# Mutating a minibinder against a putative viral methyltransferase

The target was a putative methyltransferase from Alphaportoglobovirus.

Target sequence: MSLDYFNMLGKPKKSIADYFIDKGCNYWDEQDKAYGILDFNGKTVLVVGGDCGTTILYALMRGAKYVIAYEKDERLRMLWLEVCRDFNICGKAIMRGEWKGELDSADILIMDCEGCEELLKAKPNYEFCIALHKWAKVDELKSALGPNVVHTYTTPDNLFKKELTKKS

Starting binder: MPRPFTDEDRREQQKAAAIFQALFNLLDRPDLPESVRRILRRAIRAVFKYMMRLAFGDLSDAELDDYYDRFRRRA

A model of the two together, with the target as the first chain:
């Protein structure tokens, strides 16, 4: 499966980005920029803020074994069902509802939610990527995450910052 | 306390997803009688509702039917 393109039965080849634009879920273009330095191969990934499955698909295409995702928005969860069918990946991931702090068994945590970061009571034993949506929380989150920020991605409009940390 | 997603949950989800995909592959065949297509659609509905329970927890039968109807309209 190409990171740039896929074929749908009975339809012309289209880019994955265009596929998600057509779904009204335009998050594909940032996945590699944000998460490209992570080693997904053979790993289980926990995604908090799963959208319609762009991060799930990206992780799986990068070799993830399984993805557990949480998404509170019902519309996005319903789109995931179409996405997983279209890419034949329904058996490699699950999209659960609203995250309430479940620390499922996984190797990597990707957290891209608005405000649910406060449910993370202590630094869990994952390789992290956390999207920082409110600048006022940056110092507190960096203190909790430790000094090992190994990668930062900021959106072009400078509204969101995603920082990756490693376990010390 | 929130309920974590367990290895048993994962195994059940993977079985259900495999059946779900296989049923859609069968439904895509052009030579099926309409009576067989109706049976496949009923099976898909049942597996879909089971998958929704695995993903979202306790849902009423009415909620599951609503989820399926919305999915069917888009599929």
């Amino acid at each position: 499966m190409s990171l740039d393109y896929f074929n749908m039965l009975g339809k012309p080849k289209k880019s994955i980005a265009d596929y998600f634009i057509d779904k009204g879920c335009n998050y594909w273009d940032e996945q590699d920029k944000a998460y490209g330095i992570l080693d997904f191969n053979g790993k289980t990934v926990l995604v908090v803020g799963g959208d319609c499955g762009t991060t799930i698909l990206y992780a799986l295409m990068r070799g993830a074994k399984y993805v557990i995702a949480y998404e509170k928005d019902e519309r996005l969860r319903m789109l995931w069902l179409e996405v997983c069918r279209d890419f034949n990946i329904c058996g490699k991931a699950i999209m659960r509802g609203e995250w309430k702090g479940e620390l499922d068994s996984a190797d990597i945590l990707i957290m891209d939610c608005e405000g649910c970061e406060e449910l993370l009571k202590a630094k869990p034993n994952y390789e992290f990527c956390i999207a920082l949506h409110k600048w006022a929380k940056v110092d507190e989150l960096k203190s909790a995450l430790g000094p090992n920020v190994v990668h930062t991605y900021t959106t072009p409009d400078n509204l969101f910052k995603k920082e990756l940390t490693k376990k010390s | 306390m929130p309920r974590p997603f367990t290895d048993e949950d994962r195994r059940e989800q993977q079985k259900a997803a495999a059946i779900f995909q296989a049923l859609f592959n069968l439904l895509d065949r052009p030579d099926l009688p309409e009576s067989v297509r109706r049976i496949l659609r009923r099976a898909i509905r049942a597996v879909f509702k089971y998958m929704m329970r695995l993903a979202f927890g306790d849902l009423s039968d009415a909620e599951l039917d609503d989820y399926y109807d919305r999915f069917r309209r888009r599929a």

Every structure here, and every gain, loss or unchanged result, was computed rather than measured.

Design 1. We began with the starting binder as template and the mutations P2I and Y67R. P2, in the binder's opening loop, rested against target K100 and E102. Y67, in helix 3, hydrogen-bonded to target E74 and R77 and lay against M78. The design ranked lower. Isoleucine reached only K100, while arginine lost the tyrosine's contacts and sat near target R77, where like charges may have repelled.

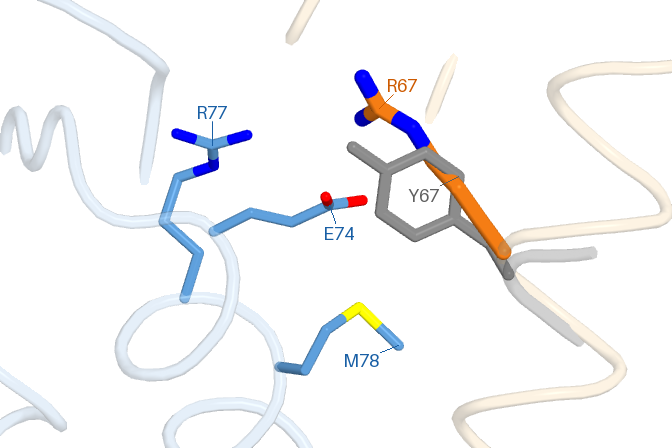
Y67R beside target E74, R77 and M78, with the old side chain gray, the new one orange and target residues blue. Only one of the repeated predictions is pictured each time, with dashes for its possible hydrogen bonds; only those that persist from model to model count as bonds in the text.

Design 2. Next came R3W in the opening loop and Q14S in helix 1. R3 made a backbone hydrogen bond to target R96, despite their like charges; Q14 touched target Y66 and bonded to the G91 backbone. Predicted binding weakened. Tryptophan lay against K100 and E102 instead, and serine bonded to Y66. The binder shifted, gaining hydrogen bonds elsewhere but pulling its F5 off target Y66, I68 and I94, a plausible cost.

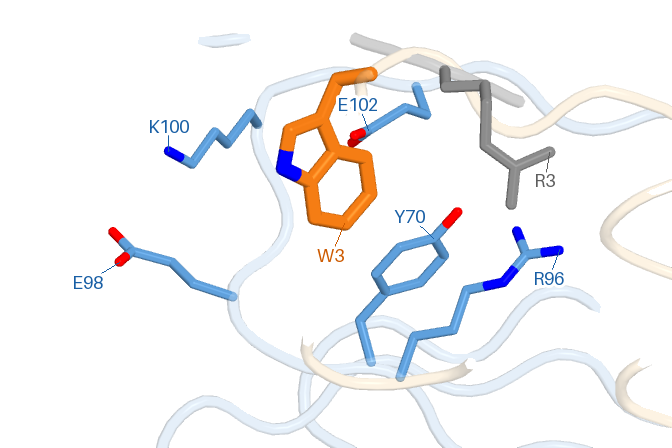
R3W with target R96, K100 and E102.

Design 3. Q21N shortened a helix 1 residue that touched target N88, and Y67H replaced the tyrosine at target E74, R77 and M78. This pair ranked below the template. Asparagine gained a hydrogen bond to N88, and histidine kept E74 and M78 but lost R77. A smaller, more polar ring may have suited the neighboring methionine less well.

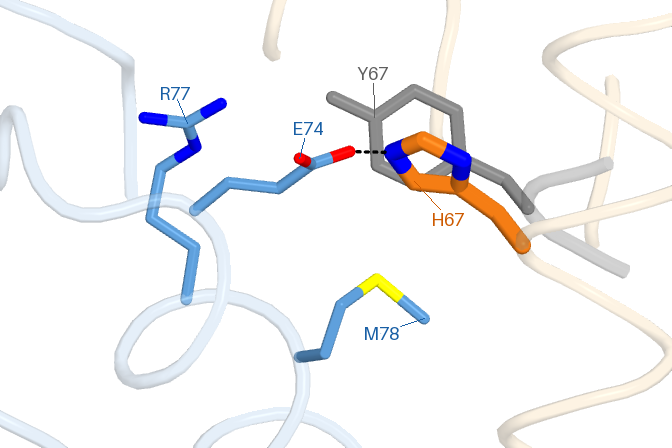
Y67H with target E74, R77 and M78.

Design 4. D28P changed a helix 1 residue with no lasting target contact, while R70E reversed a helix 3 charge that paired with target E74. The ranking hardly moved, and the template stayed. Proline made no steady contact either, and glutamate only grazed M78. The salt bridge seemed dispensable, although a new bond from binder Q21 to the target R85 backbone may have compensated.

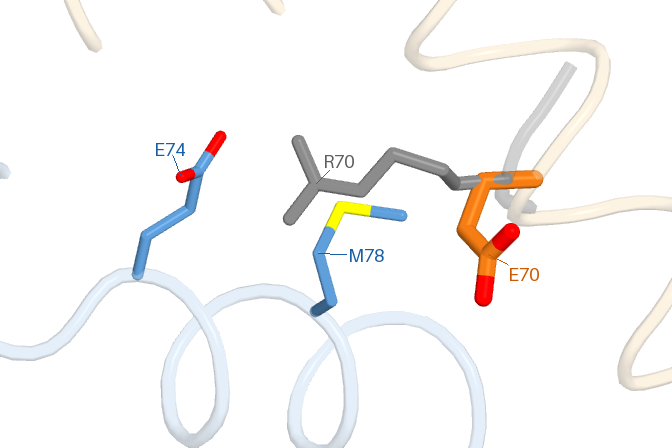
R70E with target E74 and M78.

Design 5. F71L and R74I both lay in helix 3. F71 leaned on target L81, and binder R74 formed a salt bridge with target E82, though near the like-charged K23. The design was predicted to bind more weakly. Leucine still met L81, and isoleucine touched M78 and E82 but could not pair charges. Losing either the ring or the salt bridge could have been responsible.

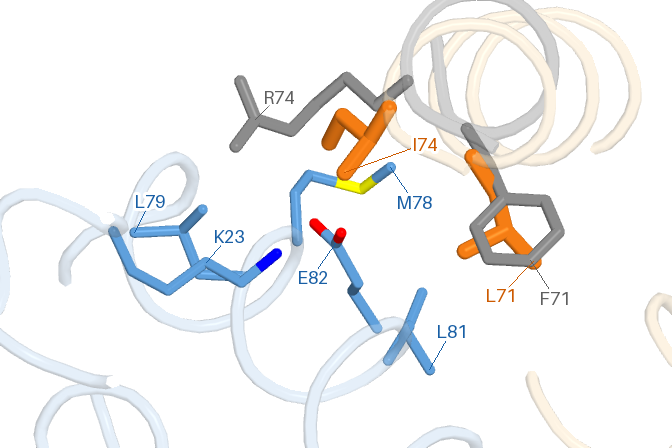
R74I and F71L with target M78, L81 and E82.

Design 6. D7P and Q13H went into helix 1. D7 had no steady partner, whereas Q13 touched target I94 and hydrogen-bonded to Y66 and the C90 and A93 backbones. The result ranked higher and became the template. Histidine kept Y66 and I94 but lost the backbone bonds. Elsewhere, binder F20 met target R85 and binder A55 made a backbone bond to R96, while binder Y67 lost its hydrogen bonds. Proline made no steady contact, but may have stabilized the start of the helix.

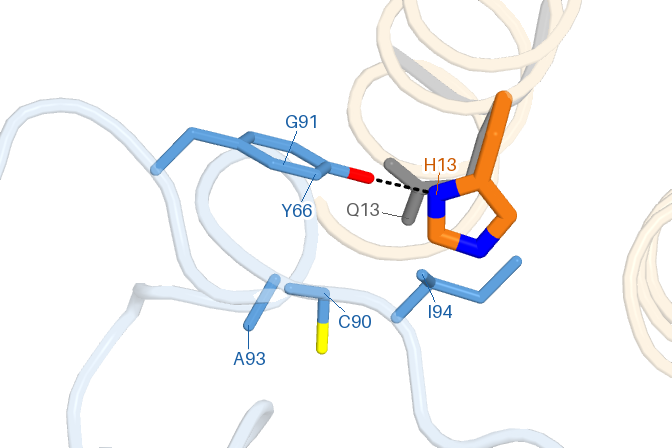
Q13H with target Y66, C90, A93 and I94.

Design 7. We then had Q21M and A75R. Q21 now touched target R85 and N88 and bonded to the R85 backbone; A75, the binder's last residue, only brushed R85. Predicted binding was about the same, so neither mutation was kept. Methionine lay across R85, N88 and C90, perhaps making up in nonpolar contact for the lost hydrogen bond. Arginine scarcely reached E82.

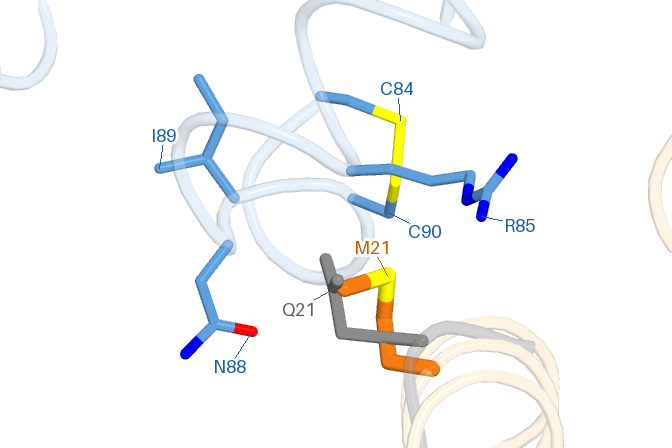
Q21M with target R85, N88 and C90.

Design 8. A17Y and L54Y introduced tyrosines into helices 1 and 2. A17 sat against target C90, and L54 just grazed I94. The ranking fell. Y17 covered C90 and G91, while Y54 stayed marginal. Further along helix 1, binder F20 and F24 lost target R85, suggesting that bulk at position 17 had levered the helix away.

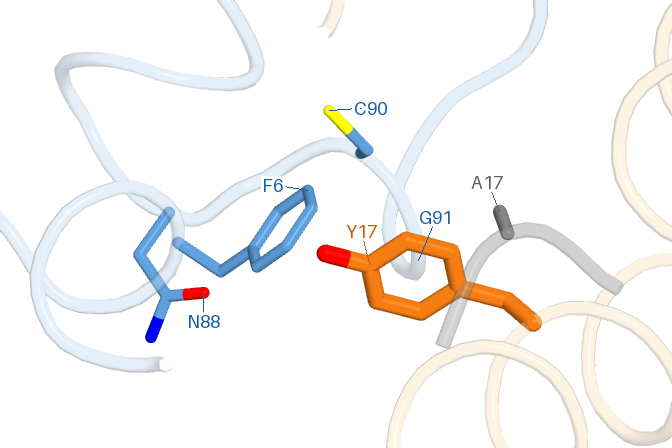
A17Y with target N88, C90 and G91.

Design 9. R10E reversed a helix 1 charge near target K65, where the arginine bonded to T44 and touched Y66. A55T enlarged a helix 2 alanine that met target I94 and made a backbone bond to R96. Weaker binding was predicted. Glutamate kept only Y66, and threonine touched R96 but lost both the bond and I94. Its branched side chain may have fitted poorly against this target strand.

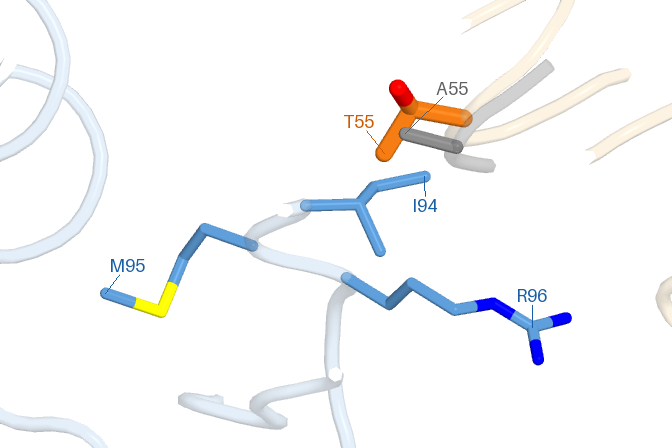
A55T with target I94, M95 and R96.

Design 10. F5Y added a hydroxyl to the loop residue nestled among target Y66, I68, I94 and R96. With it came F71L, where the ring now touched target M78 and L81. This design ranked far lower. Tyrosine kept its neighbors and added a hydrogen bond to Y66, but leucine lost M78, and the binder's F20 contact and A55 backbone bond disappeared. F71L had now featured in two declines, although the hydroxyl may also have been unwelcome among nonpolar residues.

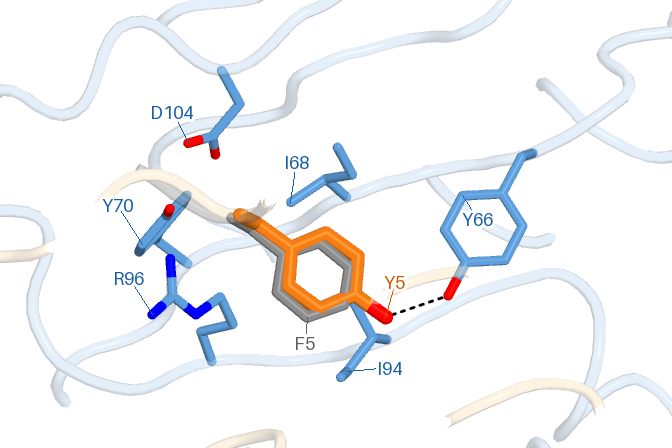
F5Y with target Y66, I68, I94 and R96.

Design 11. F5S removed that same loop ring, and R70V replaced the arginine paired with target E74. The pair was predicted to bind more weakly. Serine held on to R96 and hydrogen-bonded to D104 but left Y66, I68 and I94; valine hardly touched M78. Since design 4 had tolerated losing the salt bridge, the vacated hydrophobic patch was the likelier cause.

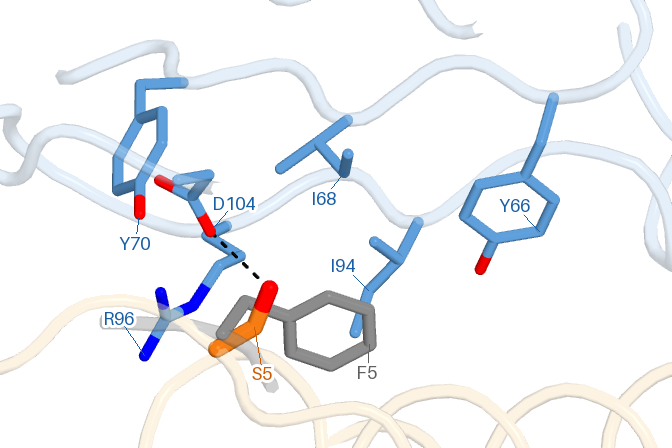
F5S with target Y66, I68, I94, R96 and D104.

Design 12. F71M changed the ring against target M78 and L81, and A75G trimmed the terminal residue that brushed R85. The design placed lower than the template. Methionine reached L81 and R85 but not M78, and glycine made no lasting contact. As with leucine, an aliphatic chain seemed a poor substitute for the broad ring, though it was never tested alone.

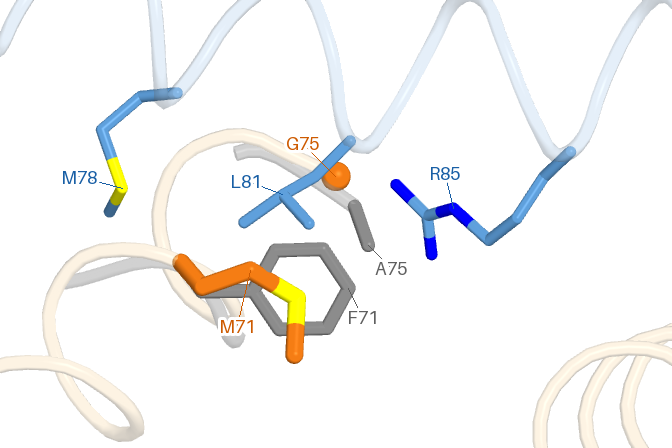
F71M and A75G with target M78, L81 and R85.

Design 13. F5V returned to the loop residue on target Y66, I68, I94 and R96. Y67F removed the hydroxyl from a ring that now simply rested on target E74 and M78. The ranking was essentially unchanged, and the template stood. Valine kept I68, R96 and the backbone bond to D104, while F67 added L81. A smaller nonpolar residue may have sufficed at position 5, or F67 may have offset its cost.

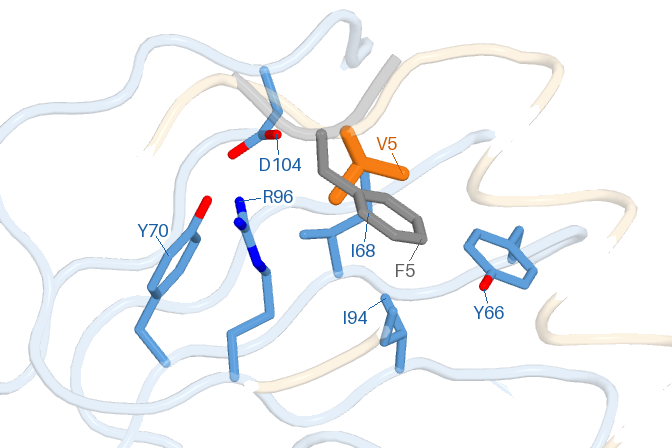
F5V with target Y66, I68, I94 and R96.

Design 14. R10M and A17G both altered helix 1. R10 bonded to target T44 and touched Y66, close to positively charged K65; A17 met target C90. Predicted binding tightened, and this became the template. Methionine kept Y66 without the charge, and glycine barely reached C90 and G91. Binder H13 gained a bond to the target A93 backbone, and binder P7 met S105. A neutral residue at 10, less bulk at 17, or both may have let the helix seat better.

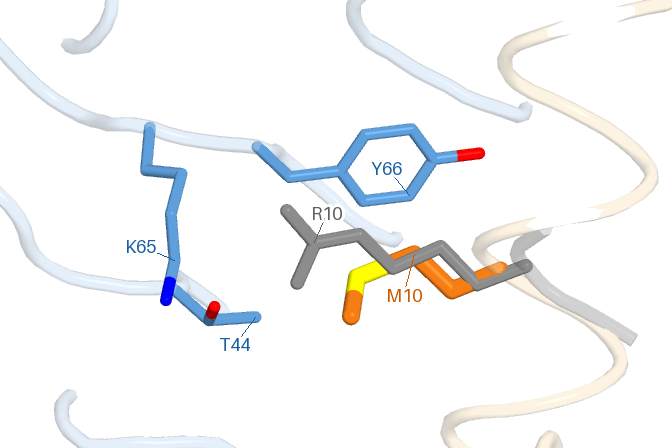
R10M with target T44, K65 and Y66.

Design 15. F24W enlarged a helix 1 ring lying on target R85, and A55W replaced the alanine against target I94 and R96. The design was predicted to bind far more weakly. W24 stayed on R85, while W55 reached W80, L81 and I94 but lost R96 and the backbone bond. Threonine had lost that bond too, suggesting that only a small residue let this backbone come close.

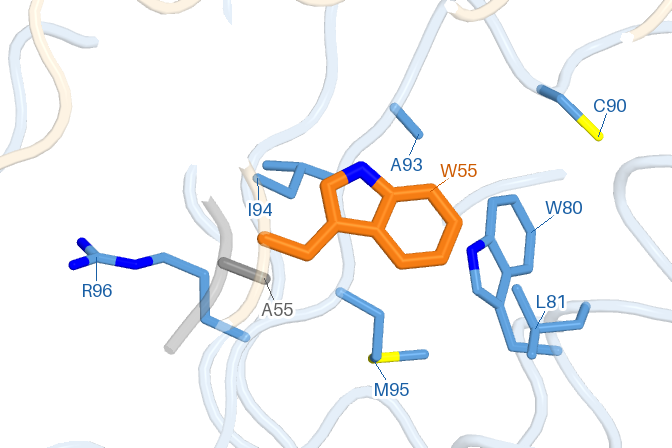
A55W with target W80, L81, I94 and R96.

Design 16. Y67M replaced the ring on target E74 and M78, and A75L enlarged the terminal residue grazing R85. The design ranked higher and took over as template. Methionine only skimmed M78, and leucine only skimmed R85, so their own contacts did not explain the gain. New contacts appeared further away: binder M1 met target E102, binder M10 reached I68, and binder F5 formed a backbone-to-backbone hydrogen bond with S105.

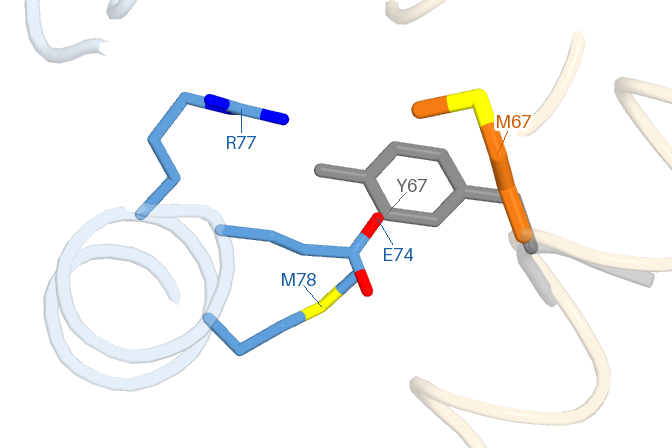
Y67M with target E74, R77 and M78.

Design 17. M10Q made a polar residue of the methionine now spanning target T44, Y66 and I68, and F24W again enlarged the ring on target R85. Predicted binding held level, and neither mutation was adopted. Glutamine kept only Y66, while tryptophan spread over L81, E82 and R85, so loss and gain may have balanced. Tolerance of W24 here pointed to A55W as the main problem in design 15.

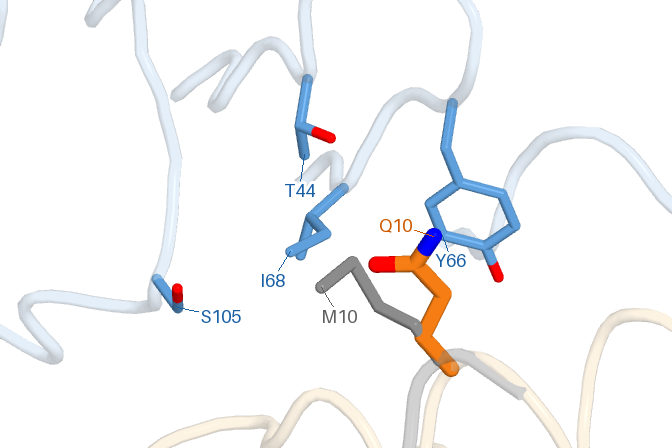
M10Q with target T44, Y66 and I68.

Design 18. F24Y added a hydroxyl to the ring on target R85, and N25Q lengthened its neighbor, which scarcely touched target L9 and N88. The pair ranked lower. Tyrosine stayed on R85 and glutamine bonded to N88, but the distant contacts gained in design 16 disappeared. The local chemistry offered no clear explanation.

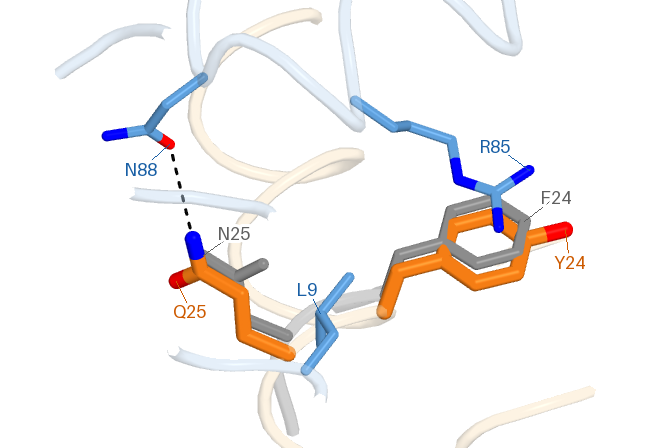
N25Q and F24Y with target L9, R85 and N88.

The best overall was design 16, carrying D7P, R10M, Q13H, A17G, Y67M and A75L. It ranked far higher than the starting binder, and its interface was predicted with confidence.

Final binder: MPRPFTPEDMREHQKAGAIFQALFNLLDRPDLPESVRRILRRAIRAVFKYMMRLAFGDLSDAELDDMYDRFRRRL

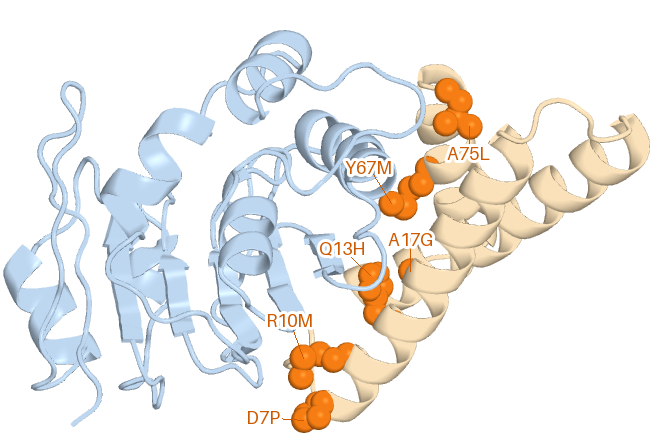
The final complex, with the target pale blue, the binder pale orange and side chains that differ from the start as orange spheres.

What did this target want? Mutations always came in pairs, so individual preferences remained inferences. On the target's strands, around Y66, I68, I94 and R96, the predictions favored a nonpolar binder residue at 5, a neutral one such as methionine at 10, and histidine at 13 bonding to Y66, with proline nearby at 7. They also favored small residues where the chains came close: glycine at 17 beside target C90, and alanine at 55, whose backbone, like that of binder R3, bonded to target R96.

Along the target helix, the predictions favored binder F71 against M78 and L81, with methionine at 67 and leucine at 75 on the margins. Binder F48 and F56, never mutated, covered target L81 and R77, while F20, Q21 and F24 gathered around target R85. The binder's R74 salt bridge to target E82 looked more worth keeping than its R70 bridge to target E74.

The predictions argued against bulk at binder positions 17 and 55, hydroxyl-bearing residues at 5, aliphatic replacements for F71, and a positive charge at 67 beside target R77. An added side-chain hydrogen bond was no guarantee of tighter predicted binding; the favored pattern was a close fit with nonpolar surfaces covered and backbone bonds intact.